The site on this bacterial C-type lysozyme inhibitor domain-containing protein posed a problem of mixed charge. Its strands and loops displayed arginines close to acidic side chains and exposed glycine backbone, all of which give up favorable contacts with water when covered. Variants of a 77-residue helical minibinder were compared at this site, each against the best design so far, the incumbent. All structures and outcomes came from computation, and none was measured experimentally.

Target sequence: MKFAFTAPLITLALLAGCATGPAVPTGMKAGQFVTFNCEGGKSFQARAAADGSTVRVRYDGGYELDNKGAGVYESDGWKLVTQGPGAAELIHNGKTIQKNCKAV

Starting binder: SNYLSAPVLKVITEIIVEGVRNGKKRKDILRAAKNFLRPKVKEMLKKAGIKASEKEIDDKVEPGMDVATQILEAVLQ

Folding the sequences together gives this model.
Amino acid sequence: MKFAFTAPLITLALLAGCATGPAVPTGMKAGQFVTFNCEGGKSFQARAAADGSTVRVRYDGGYELDNKGAGVYESDGWKLVTQGPGAAELIHNGKTIQKNCKAV
Amino acid sequence: SNYLSAPVLKVITEIIVEGVRNGKKRKDILRAAKNFLRPKVKEMLKKAGIKASEKEIDDKVEPGMDVATQILEAVLQ
Repeated sequence: MKFAFTAPLITLALLAGCATGPAVPTGMKAGQFVTFNCEGGKSFQARAAADGSTVRVRYDGGYELDNKGAGVYESDGWKLVTQGPGAAELIHNGKTIQKNCKAV
Repeated sequence: SNYLSAPVLKVITEIIVEGVRNGKKRKDILRAAKNFLRPKVKEMLKKAGIKASEKEIDDKVEPGMDVATQILEAVLQ
């Protein structure tokens, strides 16, 4: 069975029609705050922008962090490192504030 | 929050539209919105007789930042 006319057109349409923003980090939701529970009973909230350009971290106020690639978001001395399924670490001015964090 | 009056929301909208028009980054647009909102929160707390730390002020700004983010998302569509 050959699908020559259908496959090329469907493939192009799917690429063009199914394109959304960049992927949201695992464990986060576009436009919604998700709680991360961390070592020592600590926690923070994070919200991914739908276009994948930033994550907003809520921990004693809110901080919009730029996507630096490789799961790293950073601005103004705040850094969020995402690692694997729903895992994260929060750093401020080079000091780990919260570690072993998991999305709930 | 009571600081999010119609005049305040109008200024937030103007900050966001101008920032997008001028090609500013998302974080810089939201920082400008925060810089406008933070004094409004301080005024509200002062009128209520509440002394608040900088962290408490920034926490109370967050509902306004949620609204600013919603406006920015709508403008960027």

## Candidate 1: position 44

The variant with M to A at position 44 was predicted to engage the target about as strongly as the starting design, which remained the incumbent. Neither side chain made steady target contact from this position in helix 2.

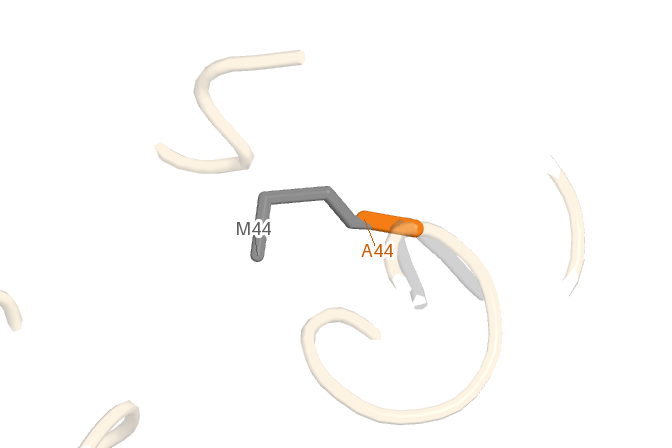
M to A at position 44, with the old side chain gray and the new one orange; target residues, blue in close-ups, were too distant to draw. Here and below, any dashes link polar atoms that lie close in one sampled model; the text counts only contacts that most of the models share.

## Candidate 2: position 34

Changing K to Q at position 34 appeared to hurt predicted binding severely. The lysine, in helix 2, had only grazed target G62, yet the variant could not be placed reliably on the target. So slight a contact did not explain the loss.

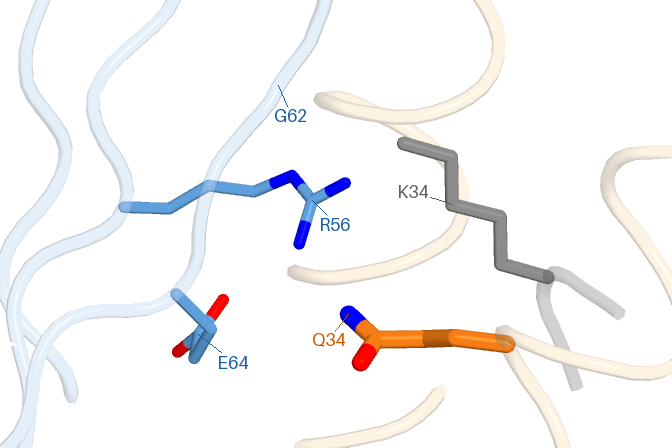
K to Q at position 34, overlaid on the incumbent's pose, with target R56, G62 and E64.

## Candidate 3: position 62

E to Q at position 62 was expected to leave the binder holding the target far less tightly. From helix 3, the glutamate had formed salt bridges with target R56 and R58, lain against R58, G61 and G62, and hydrogen-bonded to the G62 backbone. Glutamine, similar in size but neutral, gave no dependable complex, suggesting that the charge was essential.

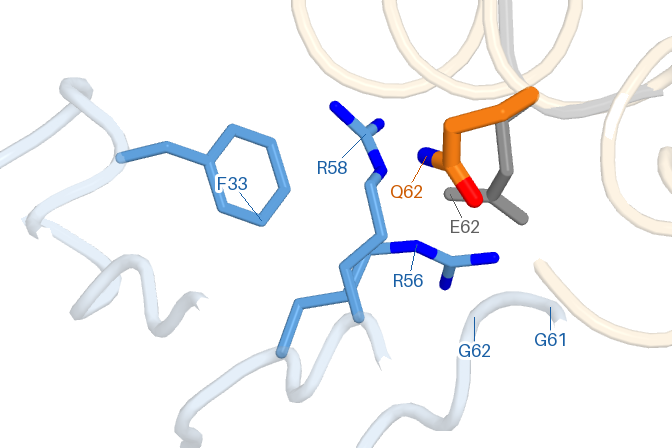
E to Q at position 62, overlaid on the incumbent's pose, with target F33, R56, R58, G61 and G62.

## Candidate 4: positions 27 and 66

For modelled binding, K to L at position 27 with D to L at position 66 was highly detrimental. Binder K27, in helix 2, had rested against target E64 and paired with target D66, while the binder's own D66, in helix 3, had bridged target R47 and R58. The variant's placement was uncertain, plausibly because leucines cannot form these ion pairs, but neither mutation could be blamed alone.

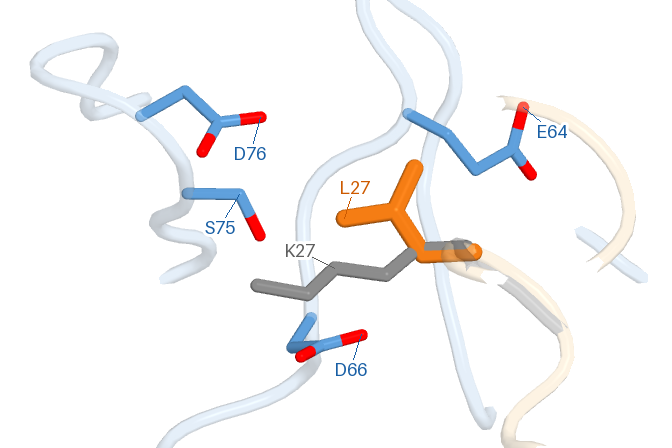
K to L at position 27, overlaid on the incumbent's pose, with target E64, D66, S75 and D76.

## Candidate 5: position 62

With E to P at position 62, the binder was predicted to engage the target far less strongly than the incumbent did. No convincing bound arrangement emerged. Proline offered no carboxylate to target R56 and R58, and may also have distorted helix 3.

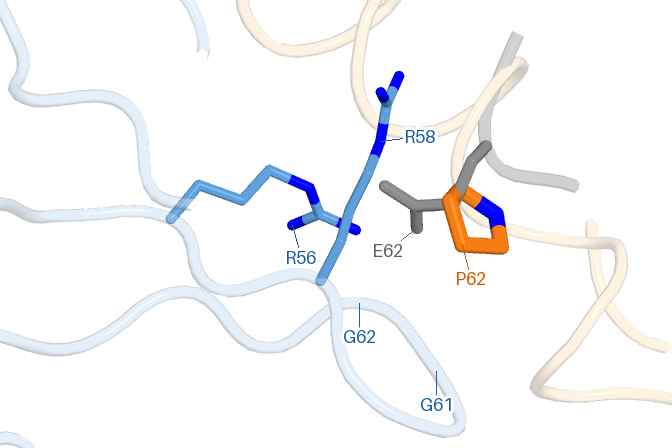
E to P at position 62, with target R56, R58, G61 and G62.

## Candidate 6: position 62

E to K at position 62 appeared to weaken computed binding greatly, leaving the binder's location unresolved. Lysine would bring positive charge to target R56 and R58, although the glutamine result suggested that losing the acid was damaging even without repulsion.

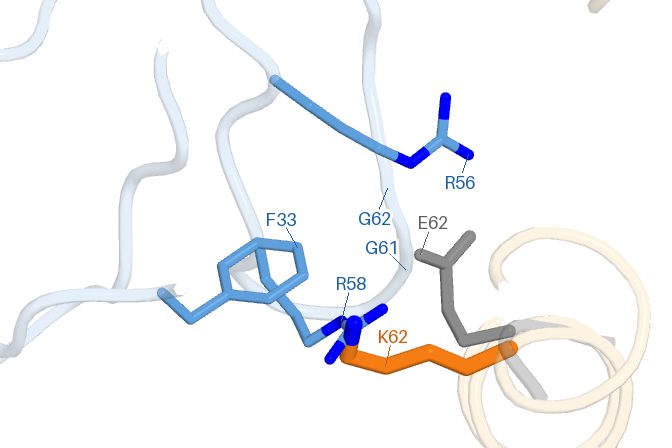
E to K at position 62, overlaid on the incumbent's pose, with target F33, R56, R58, G61 and G62.

## Candidate 7: position 66

D to I at position 66 was expected to make binding much weaker. The salt bridges to target R47 and R58 could no longer form, and no reliable complex was obtained. This single mutation suggested that a hydrocarbon was a poor substitute for an acid beside these arginines.

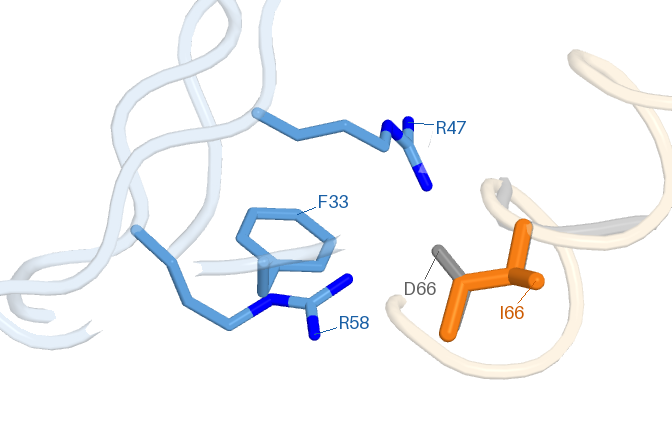
D to I at position 66, overlaid on the incumbent's pose, with target F33, R47 and R58.

## Candidate 8: position 59

For predicted binding, D to N at position 59 was beneficial, and this candidate became the incumbent. The aspartate in helix 3 had hydrogen-bonded to the backbone of target G61 but lay near the like charge of target D60. Asparagine kept the hydrogen bond without the charge, so relief of repulsion was the likely cause.

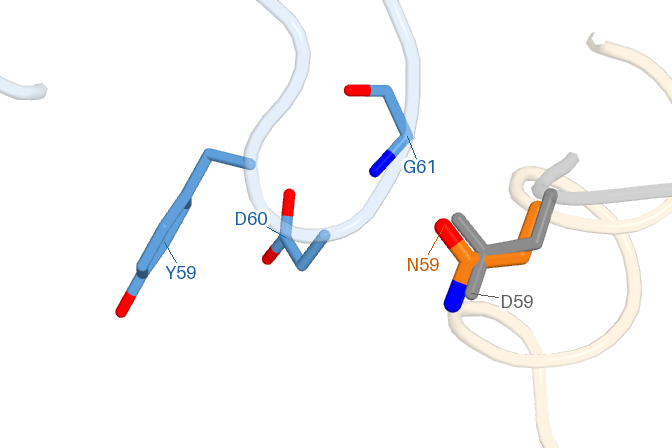
D to N at position 59, with target Y59, D60 and G61.

## Candidate 9: positions 31 and 34

The variant combining R to K at position 31 and K to Q at position 34 was computed to engage the target far more weakly than the incumbent. In the incumbent's helix 2, R31 had paired with target D76, and K34 had hydrogen-bonded to the backbone of target G62. The variant could not be positioned with confidence. This echoed candidate 2, though the two mutations were not separated here.

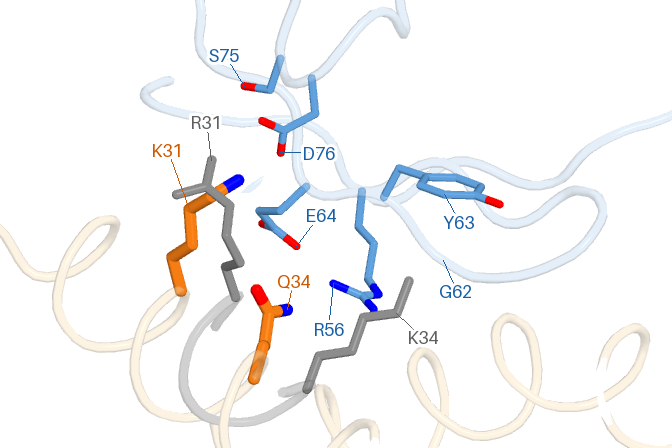
R to K at position 31 and K to Q at position 34, overlaid on the incumbent's pose, with target R56, G62, Y63, E64, S75 and D76.

## Candidate 10: positions 11 and 31

V to R at position 11 with R to K at position 31 appeared to help predicted binding, and both were carried forward. Position 11, in helix 1, had no lasting target contact before or after, while K31 preserved the salt bridge to target D76. The contacts neither explained the gain nor assigned it to one mutation.

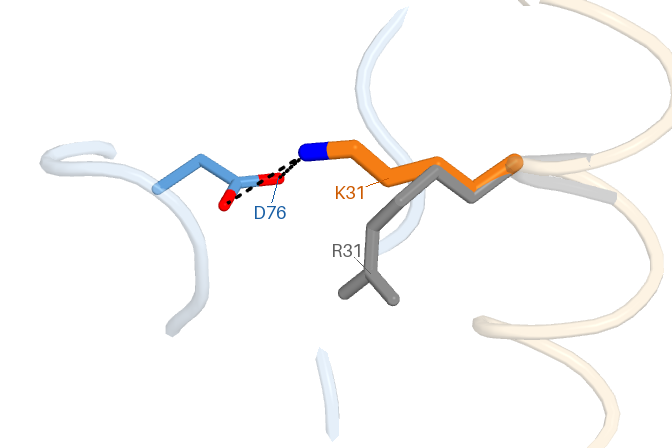
R to K at position 31, with the previous binder overlaid on the new pose, beside target D76.

## Candidate 11: position 62

E to D at position 62 was expected to leave the binder much less tightly bound. Although the charge was retained, no trustworthy complex resulted. Aspartate is one methylene shorter, so the position probably required glutamate's reach as well as its charge to engage target R56 and R58 while lying against G61 and G62.

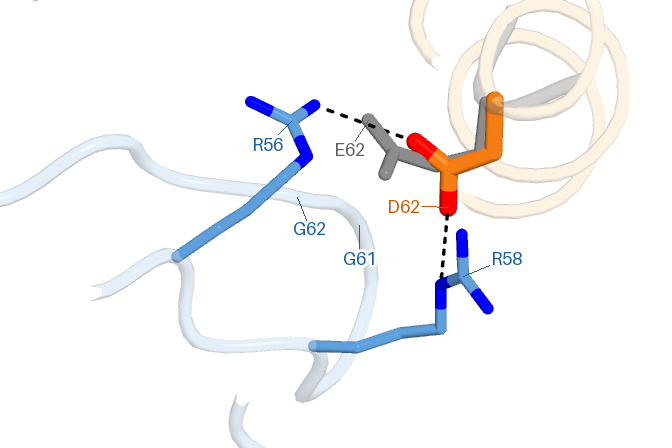
E to D at position 62, with target R56, R58, G61 and G62.

## Candidate 12: position 55

As far as modelled binding went, K to H at position 55 was roughly neutral and was not retained. The lysine in helix 3 had both touched target D60 and formed a salt bridge with it. Histidine kept only the packing, implying that this ion pair contributed little.

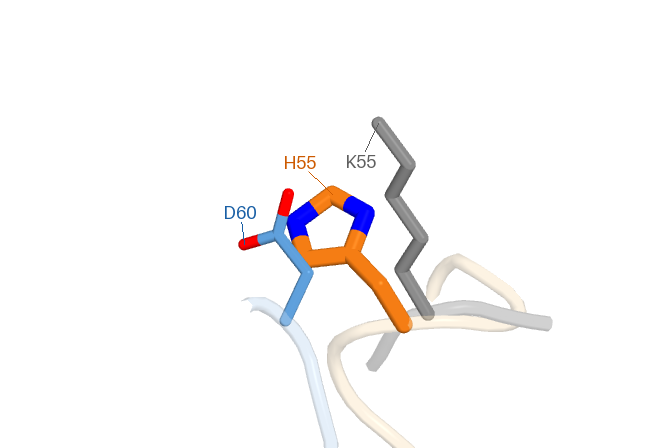
K to H at position 55, with target D60.

## Candidate 13: positions 21 and 22

The variant with R to G at position 21 and N to K at position 22 was predicted to engage the target about as strongly as the incumbent, which stayed in place. Both positions lay in helix 1 and lacked persistent target contacts in either design.

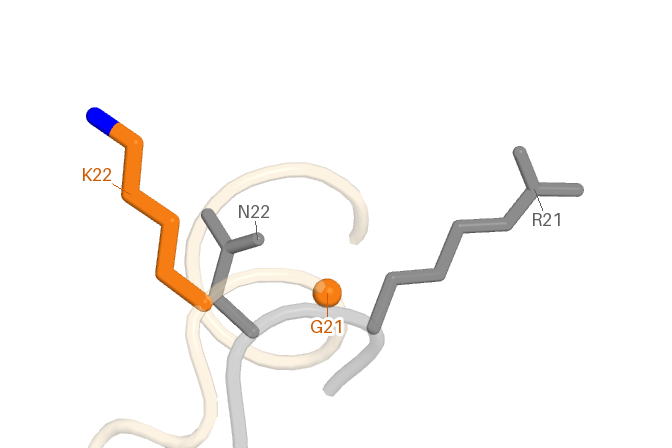
R to G at position 21 and N to K at position 22, with no target residue near enough to draw.

## Candidate 14: position 34

K to Q at position 34, made in the binder carrying R11, K31 and N59, appeared to improve computed binding and gave the new incumbent. Lysine had only brushed target G62 and Y63, whereas glutamine hydrogen-bonded to target R56 and the G62 backbone. An amide can both accept and donate hydrogen bonds, which probably suited these partners. Elsewhere, binder K25 gained a salt bridge with target D66.

The same mutation had fared very poorly in candidates 2 and 9, and candidate 9 differed from this design only in having valine at position 11. Binder R11 therefore mattered in this combination, for reasons the contacts did not reveal.

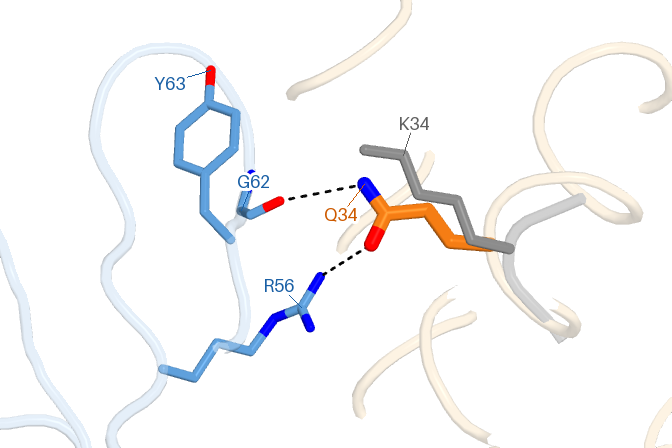
K to Q at position 34, with target R56, G62 and Y63.

## Candidate 15: positions 2 and 34

N to G at position 2 with Q to K at position 34 was expected to loosen binding, and neither was kept. Position 2, in a loop, made no steady target contact in either form. Lysine retained the hydrogen bond to the target G62 backbone but lost that to R56, which, given candidate 14, was the likelier cause.

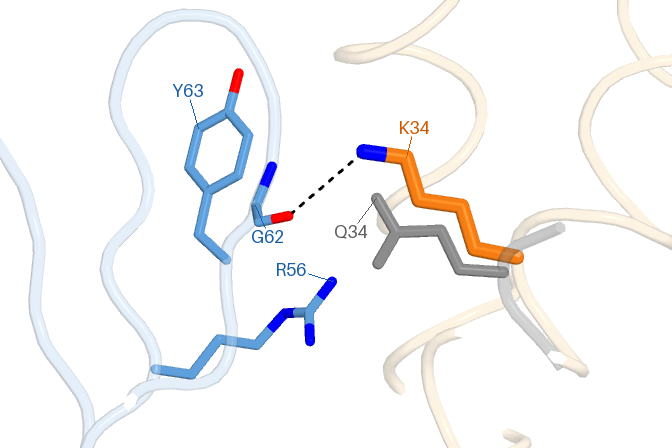
Q to K at position 34, with target R56, G62 and Y63.

## Candidate 16: position 34

For predicted binding, Q to L at position 34 was strongly detrimental, and the bound arrangement became uncertain. Leucine's side chain could replace neither hydrogen bond, to target R56 or to the G62 backbone, suggesting that comparable bulk was insufficient without the amide.

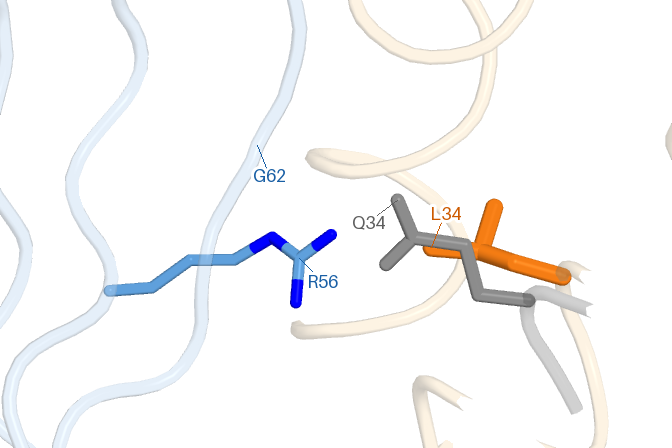
Q to L at position 34, overlaid on the incumbent's pose, with target R56 and G62.

## The resulting design and the target's preferences

Candidate 14 was the best design overall, with predicted binding far better than that of the start. It carried V to R at position 11, R to K at position 31, K to Q at position 34 and D to N at position 59, and its complex was modelled with confidence.

Final binder: SNYLSAPVLKRITEIIVEGVRNGKKRKDILKAAQNFLRPKVKEMLKKAGIKASEKEIDNKVEPGMDVATQILEAVLQ

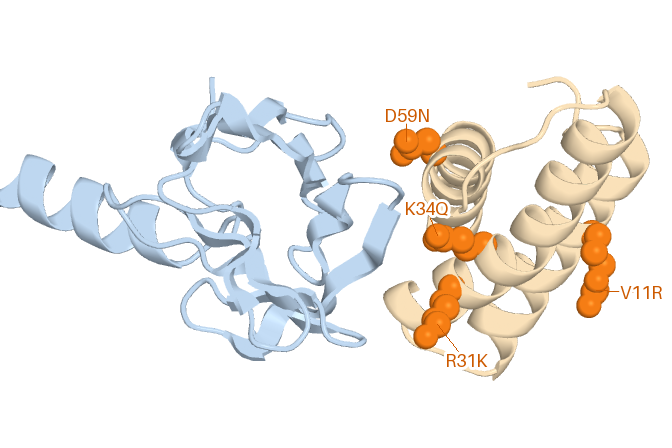
The final complex, with the target pale blue, the binder pale orange and side chains that differ from the start as orange spheres.

The predictions favored a binder whose helix 3 presented acids to the target's arginines: glutamate at position 62 for R56 and R58, and aspartate at position 66 for R47 and R58. They favored neutral amides at position 59, beside target D60, and at position 34, facing target R56 and G62, the latter only with binder R11 present.

Basic binder residues met the target's acids, K25 and K27 pairing with D66 and R26 with E64. Binder L30 and M65 lay against target E64 and R56, respectively, and binder T69 hydrogen-bonded to target R47, although none of these six binder residues was varied alone. Binder positions 21, 22, 44 and 55 tolerated the changes tried. In the binder, the predictions argued against neutralizing, reversing or shortening E62 or replacing it with proline, against an acid at position 59, and against hydrophobic side chains at positions 34 and 66.